User: The target is barley chloroplast protochlorophyllide reductase A.

Target sequence: GVVVITGASSGLGLAAAKALAETGKWHVVMACRDFLKASKAAKAAGMADGSYTVMHLDLASLDSVRQFVDAFRRAEMPLDVLVCNAAIYRPTARTPTFTADGHEMSVGVNHLGHFLLARLLMEDLQKSDYPSRRMVIVGSITGNSNTLAGNVPPKASLGDLRGLAGGLSGASGSAMIDGDESFDGAKAYKDSKVCNMLTMQEFHRRYHEETGITFSSLYPGCIATTGLFREHIPLFRTLFPPFQKFVTKGFVSEAESGKRLAQVVAEPVLTKSGVYWSWNKDSASFENQLSQEASDPEKARKVWELSEKLVGLA

Starting binder: MTEQEKQEILEAALELGRKYNERLPEFSLSYAQNVAAFAVQAGVDAGMSHEEIVDGLNELADELAR

The two are predicted to dock like this:
């Protein structure tokens, strides 16, 4: 089969790309902003030359998303699985930055860029004759207020979506989805991941019964070495040695997290649609529960419709 | 896990976040609390009991107060 993975040049995405390529059953399209970095990473990971293709994708540019889709279609490959994995994590930011399209960076990359990509490539997934076609949108545990971690403030909350409706810019009154005038980078990230869950659920409601395509998400474990933590982990370890001792037992390796994502892509038992997969302490998969907001069908419909306008689909 | 046990963990995480923020005021309270949230999740992923998680979070907060 053919799988597209965003953010595949490092971390979870690279580990999943490697795990899938090693089966001999998958050609991996590594959709990455930095072409050379992705190529070097694939070689360093030992991926066979014929098992992957690197293609440019900058999720901070809706034009780049459209150009990627055009380039992918010109390569005349089928699309059997799409993995929306890339993410920006800027929890220390006190002021917003904006994408090429004028949208707040966290929501713009994590949600709007992926939303457009997934919406455009839905046609390609539908055309595939692969028996088990899937769209996988990588989730987050701290954005899920059904969990203990997700209940530590700031909690994700999309409110009435007035900031999203206004275009996520300072000029329209707010860079936050909920319309809060005060920007919070940690909340912006969490809110973007709630949007990921809402769009996974909305894709499932709109497409699963008609097409047989599986729509799912996952929490692959707390990954100490991912790019999301890399910048902050050295400072954290220096200042809090007891913290490292206390919590490193709960961190999942990049290799294990990559295998978990590869399972959601390829394993026959993980084909239930509309679900959010997690793994227990024994690495056994289970359906985890989403928060009320992340599973709210009316909120999902509104986010979908507003996002269509922002990305030029409506 | 009971609602009381969950509330105890939340309170310990909030205290850790406050100590972080006090020690390193260049970071926002929101960032400090997000670090505490990852500590909670790591404890849950490791299969720790609510008491072990609360004790670990409190030990971390005590280290910051020194």
């Amino acid at each position: 089969g053919v799988v597209v993975i965003t953010g595949a040049s490092s971390g979870l995405g690279l580990a999943a790309a490697k795990a899938l390529a090693e089966t001999g059953k998958w050609h991996v399209v590594m959709a990455c902003r930095d072409f050379l970095k992705a190529s070097k990473a694939a070689k360093a990971a030992g991926m066979a030359d014929g098992s992957y293709t690197v293609m440019h994708l900058d999720l901070a540019s809706l034009d780049s998303v459209r150009q990627f889709v055009d380039a992918f279609r010109r390569a005349e490959m089928p699309l059997d699985v799409l993995v929306c994995n890339a993410a920006i994590y800027r929890p220390t930011a006190r002021t917003p930055t904006f994408t090429a399209d004028g949208h707040e960076m966290s929501v713009g990359v994590n949600h709007l860029g992926h939303f457009l990509l997934a919406r455009l490539l839905m046609e390609d997934l539908q055309k595939s004759d692969y028996p088990s076609r899937r769209m996988v949108i990588v989730g987050s545990i701290t954005g899920n207020s059904n969990t203990l971690a997700g209940n530590v403030p700031p909690k994700a909350s999309l409110g009435d979506l007035r900031g999203l409706a206004g275009g996520l810019s300072g000029a329209s009154g707010s860079a936050m989805i909920d319309g809060d005038e005060s920007f919070d980078g940690a909340k912006a990230y969490k809110d973007s991941k709630v949007c990921n869950m809402l769009t996974m659920q909305e894709f499932h409601r709109r497409y699963h019964e008609e097409t047989g395509i599986t729509f799912s998400s996952l929490y692959p474990g707390c990954i100490a070495t991912t790019g999301l933590f890399r910048e902050h982990i050295p400072l954290f370890r220096t200042l809090f040695p007891p913290f490292q001792k206390f919590v490193t037992k709960g961190f999942v390796s990049e290799a294990e997290s990559g295998k978990r994502l590869a399972q959601v892509v390829a394993e026959p038992v993980l084909t239930k649609s509309g679900v959010y997969w997690s793994w227990n302490k024994d690495s056994a998969s289970f359906e985890n529960q989403l928060s009320q907001e992340a599973s709210d069908p009316e909120k999902a419909r509104k986010v979908w419709e507003l996002s269509e306008k922002l990305v030029g689909l409506a | 896990m009971t609602e009381q046990e969950k509330q105890e963990i939340l309170e310990a995480a909030l205290e850790l976040g406050r100590k972080y923020n006090e020690r390193l005021p260049e970071f926002s309270l929101s960032y400090a609390q997000n670090v505490a949230a990852f500590a909670v999740q790591a404890g849950v992923d490791a299969g720790m009991s609510h008491e072990e998680i609360v004790d670990g979070l409190n030990e971390l907060a005590d280290e910051l107060a020194r």

All structures and binding outcomes here come from computation, not measurement.

The binder's P25, in a loop, just grazes the target's R94. Which way does P25Y push predicted binding?

Expert: Downward. The mutant has no reliable pose, so its contacts cannot explain why. Proline's rigidity may help shape this loop. The starting design remains the current lead.

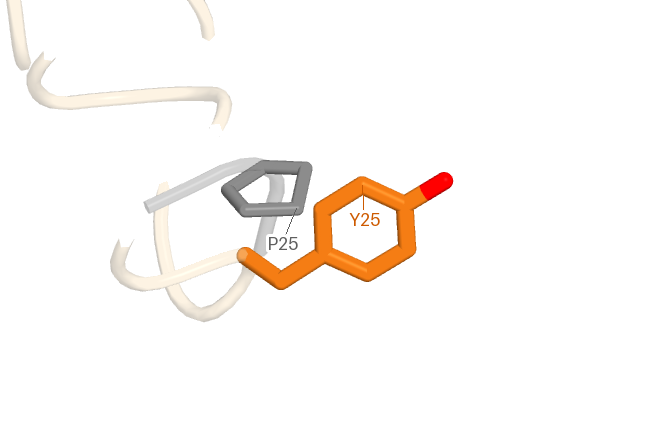
P25Y, with the old side chain gray and the new one orange; target residues, blue in the close-ups, are too distant to appear here. The close-ups each come from a single predicted structure, whose polar contacts are dashed; the text goes by what most predictions agree on, which may be fewer bonds.

User: In the binder's first helix, Y20 packs against target F236 and F240, while N34 in the second hydrogen-bonds to target Y89. Is Y20N/N34Q predicted to bind more strongly?

Expert: Yes, and it becomes the current lead. N20 rests on target L235. Q34 touches target A186 and hydrogen-bonds to K190 and the P153 backbone. Glutamine's extra methylene may bring its amide within reach of these partners, but neither substitution can be credited alone.

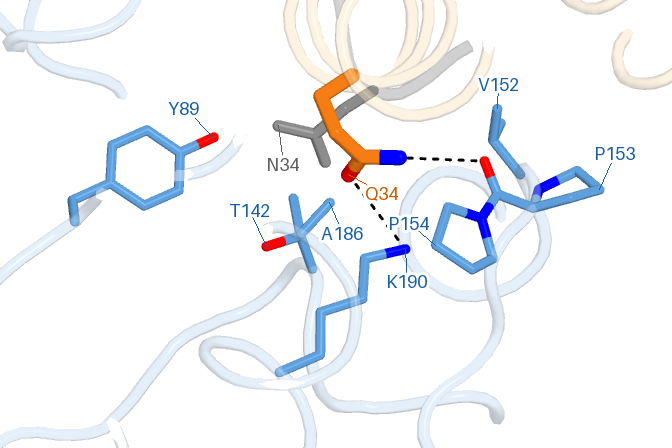
N34Q among target residues including Y89, P153, A186 and K190.

User: V35, in the binder's second helix, brushes target L228. Is the predicted effect of V35Y on affinity positive, negative or null?

Expert: Strongly negative. Tyrosine reaches target F236, L239 and F243, but the binder's Y31, Q33 and A42 each lose an interaction. The ring probably takes too much room for the helix to sit as before.

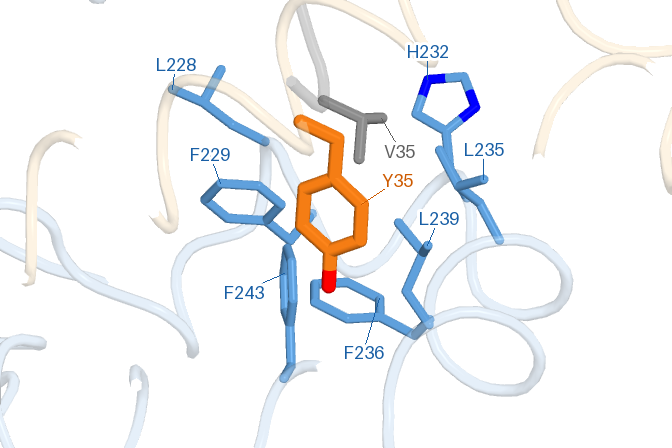
V35Y beside target L228, F236, L239 and F243.

User: What does E52M do to predicted affinity? The glutamate, in the binder's third helix, hardly meets target F246.

Expert: It reduces it. Methionine gets no better hold on F246, and the binder's E26 loses a backbone hydrogen bond to target R94. The local contacts offer no clear explanation.

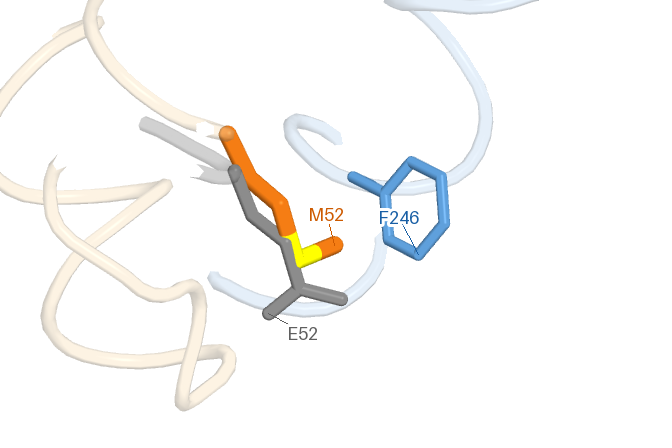
E52M near target F246.

User: Binder N20 lies against target L235. Binder Y31 packs on target P91, T92, L228 and H232 and hydrogen-bonds to the L228 backbone. Would N20Y/Y31D be expected to bind better or worse than the current lead?

Expert: Much worse. Y20 keeps L235 and adds packing and a hydrogen bond with H232, but D31 retains only T92. A short, charged side chain seems a poor replacement for that well-surrounded ring, although the two substitutions are not separated here.

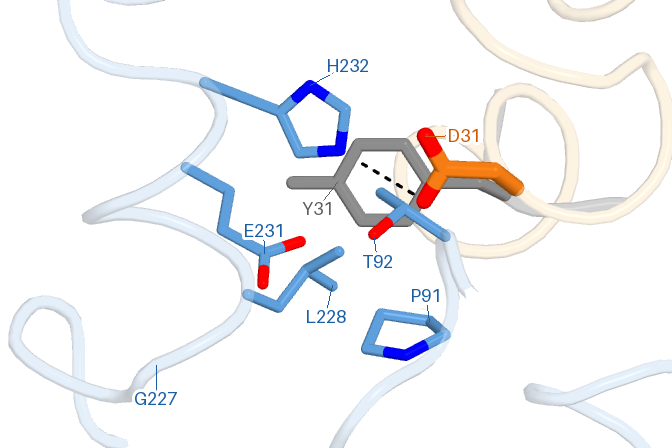
Y31D with target P91, T92, L228 and H232.

User: M48, in the loop after the binder's second helix, leans on target F246. Does M48K make the modelled binder stick better?

Expert: No, predicted binding weakens. Lysine scarcely touches F246. Its charged tip probably favors water, whereas methionine can lie against the aromatic ring.

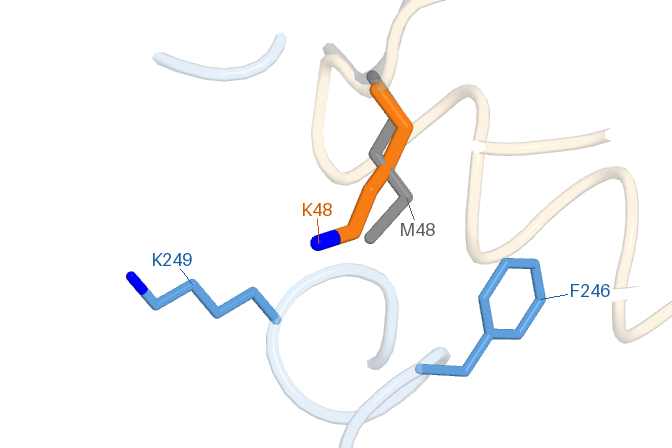
M48K near target F246 and K249.

User: Binder Q34 touches target A186 and hydrogen-bonds to K190 and the P153 backbone. Where does Q34M send predicted binding?

Expert: Down. Methionine packs against target Y89, A186 and K190 but makes neither hydrogen bond. Since the two side chains are similar in size, the polar amide is likely what matters.

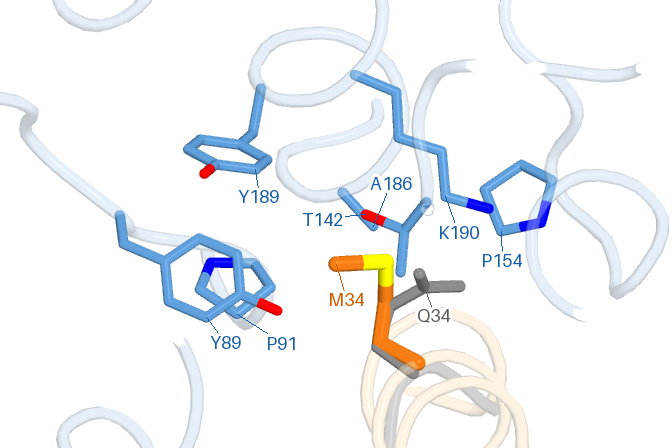
Q34M with target Y89, A186 and K190.

User: L24, in the binder's first loop, contacts target L235. Is the L24W mutant predicted to bind more tightly?

Expert: Yes, and it is now the current lead. Tryptophan spans target H232, P234, L235 and T238. Its broad ring presumably covers surface that leucine cannot reach. The gain comes even though binder Q34 loses its hydrogen bond to target K190.

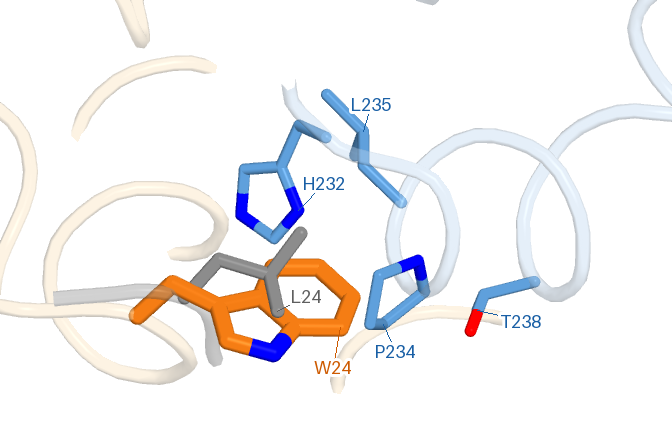
L24W against target H232, P234, L235 and T238.

User: In this lead, binder V35 packs against target L228, F229 and F243, and L60, in the third helix, against L239, P242 and F243. How does V35A/L60A affect computed affinity?

Expert: The predicted effect is sharply negative. A35 touches only target F236 and A60 only P242, while binder W24 loses two partners. The alanines likely leave this hydrophobic face underfilled, though the blame cannot be divided between them.

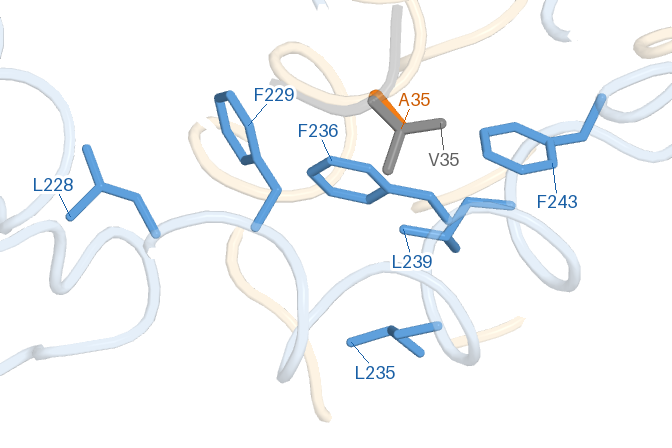
V35A amid target L228, F229, F236 and F243.

User: A37, in the binder's second helix, sits against target V152. What does A37Y do to expected affinity?

Expert: It reduces it greatly, and no dependable pose emerges. There are no new contacts to interpret, but a space that suits a methyl group may simply be too tight for tyrosine.

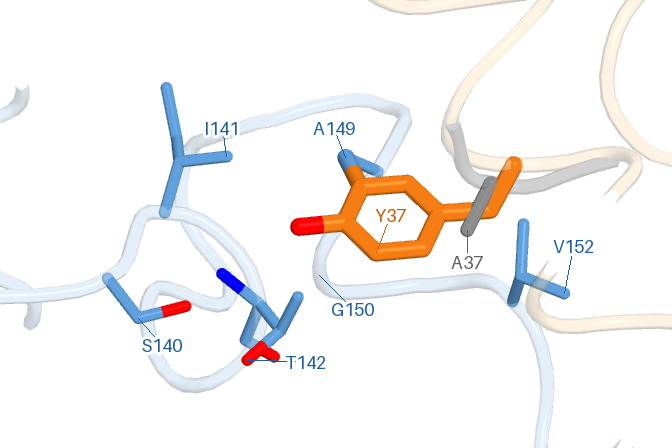
A37Y near target I141, A149 and V152.

User: L64, near the end of the binder's third helix, packs on target L239. Is L64Y predicted to be better or worse than the current lead?

Expert: Worse. Tyrosine gives up L239 and only skims target F243. A few contacts appear elsewhere, but binder W24 loses target H232 and P234. Leucine's compact, nonpolar shape probably fits here better.

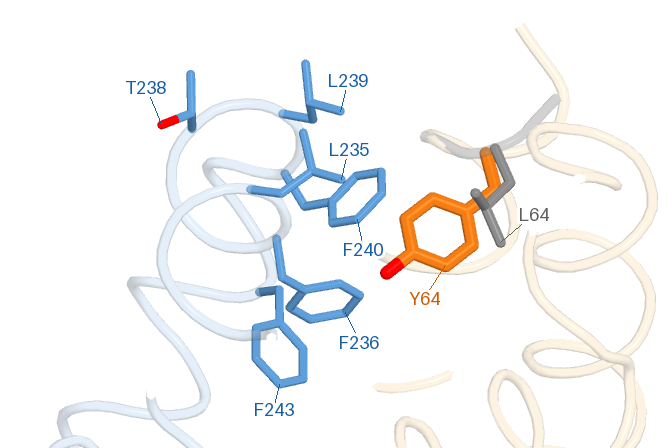
L64Y with target L239 and F243 among its neighbors.

User: R23, ending the binder's first helix, makes glancing contact with target T238. Does R23H tighten predicted binding?

Expert: No, the prediction is far weaker. Histidine has no lasting contact with the target, and binder A42 loses target G250. These small changes do not explain so large a drop.

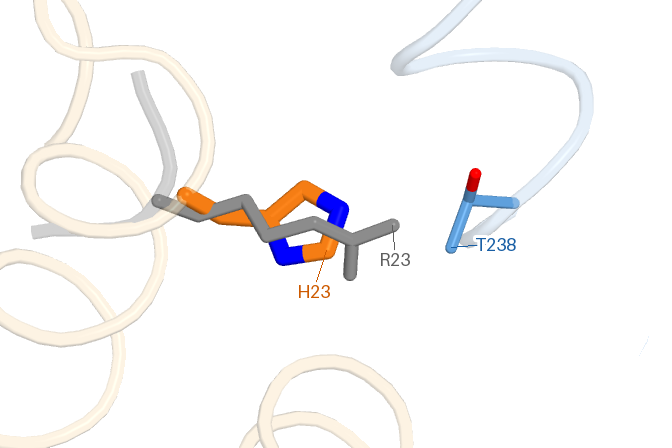
R23H near target T238.

User: Q33, in the binder's second helix, rests on target P153. In which direction does Q33N move predicted binding?

Expert: Upward, making this mutant the current lead. Asparagine packs against target V152 and hydrogen-bonds to the P153 backbone, although binder W24 lets go of target T238. The shorter side chain seems to place its amide better against this target loop.

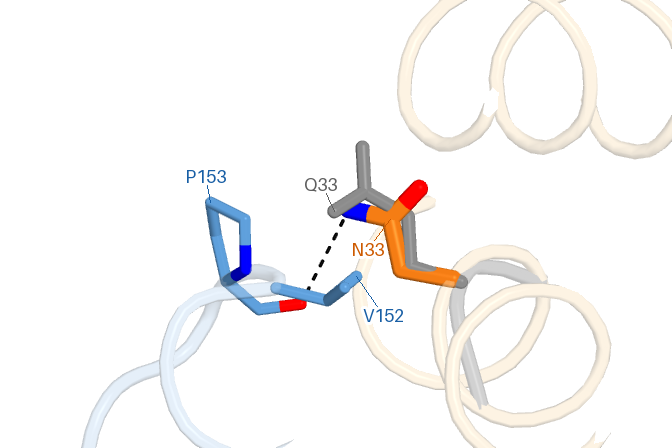
Q33N beside target V152 and P153.

User: A39, on the same binder helix, touches target F246. Is A39F expected to bind more strongly?

Expert: No, it is predicted to bind far more weakly. Phenylalanine finds no stable partner, the binder shifts position, and its N20, W24 and Y31 each lose a contact. The ring probably cannot fit, despite the hydrophobic surroundings.

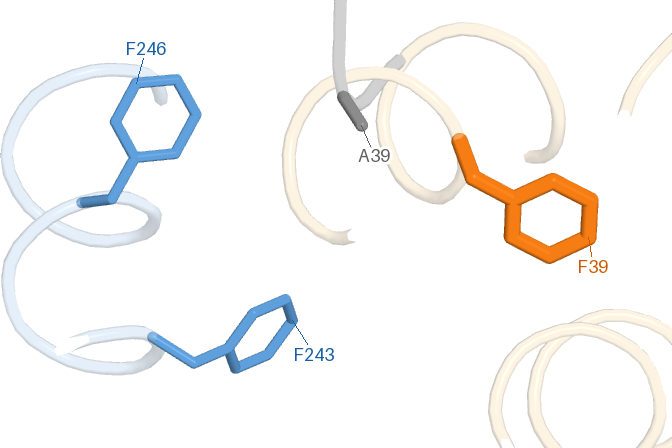
A39F near target F243 and F246.

User: F27, in the binder's first loop, packs on target T92 and H232, and its backbone hydrogen-bonds to R94. Does F27M have a positive, negative or null effect on modelled affinity?

Expert: Negative. Methionine keeps H232 and gains L235 but loses T92 and the R94 bond, while other contacts are traded around the interface. The rigid ring may be better at holding this loop against the target.

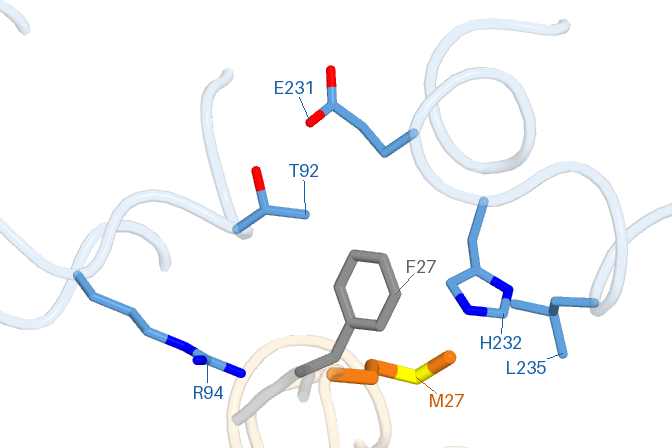
F27M with target T92, R94, H232 and L235.

User: Binder Q34 still touches target A186 and hydrogen-bonds to the P153 backbone. What does Q34W do to predicted affinity?

Expert: It lowers it steeply. Tryptophan packs against target Y89 and L228 without the hydrogen bond, and the binder's Y31 and V35 both lose L228. As with methionine, the amide is probably missed, and the extra bulk may crowd its neighbors.

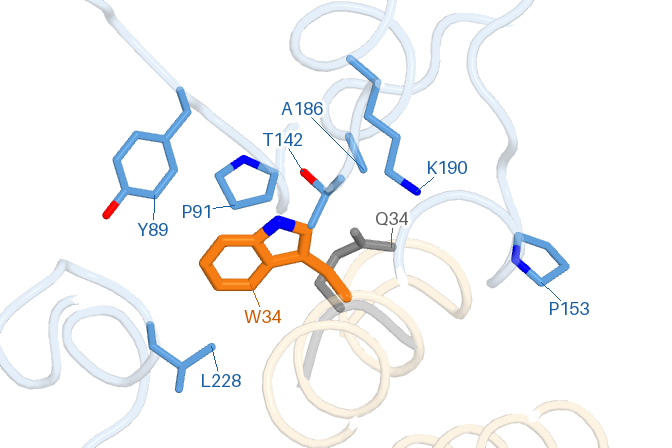
Q34W among target Y89, P153, A186 and L228.

User: Which design is best overall, and what does this target want from a binder?

Expert: The best carries Y20N/L24W/Q33N/N34Q. It has a confidently modelled interface and is predicted to bind far better than the starting design.

Final binder: MTEQEKQEILEAALELGRKNNERWPEFSLSYANQVAAFAVQAGVDAGMSHEEIVDGLNELADELAR

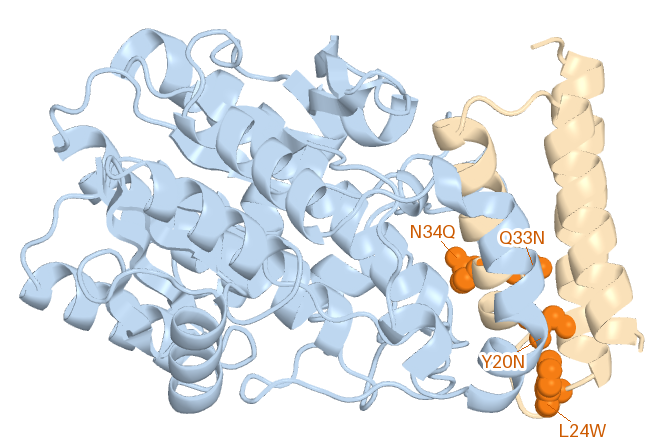
The final complex, with the target pale blue, the binder pale orange and side chains that differ from the start as orange spheres.

The predictions favor a closely seated second helix with aromatic residues just before and at its start. Binder W24, F27 and Y31 gather around target H232, with W24 extending to P234 and L235 and the other two to T92. Amides suit binder positions 33 and 34, where asparagine and glutamine, respectively, hydrogen-bond to the target's P153 backbone.

Along the target's hydrophobic face, the predictions favor moderate nonpolar side chains: binder V35 against L228 and F229, M48 against F246, L60 against L239, P242, F243 and F246, and L64 against L239. Binder A37 and A39 appear to need to stay small. The binder's F38, Q41 and D45 also carry contacts, but their preferences are untested.

The predictions disfavor large rings at binder positions 34, 35, 37, 39 and 64, lysine at 48, shrinking 35 and 60 together and, less certainly, aspartate at 31. They also favor keeping R23, P25 and E52, even though these residues make little contact with the target.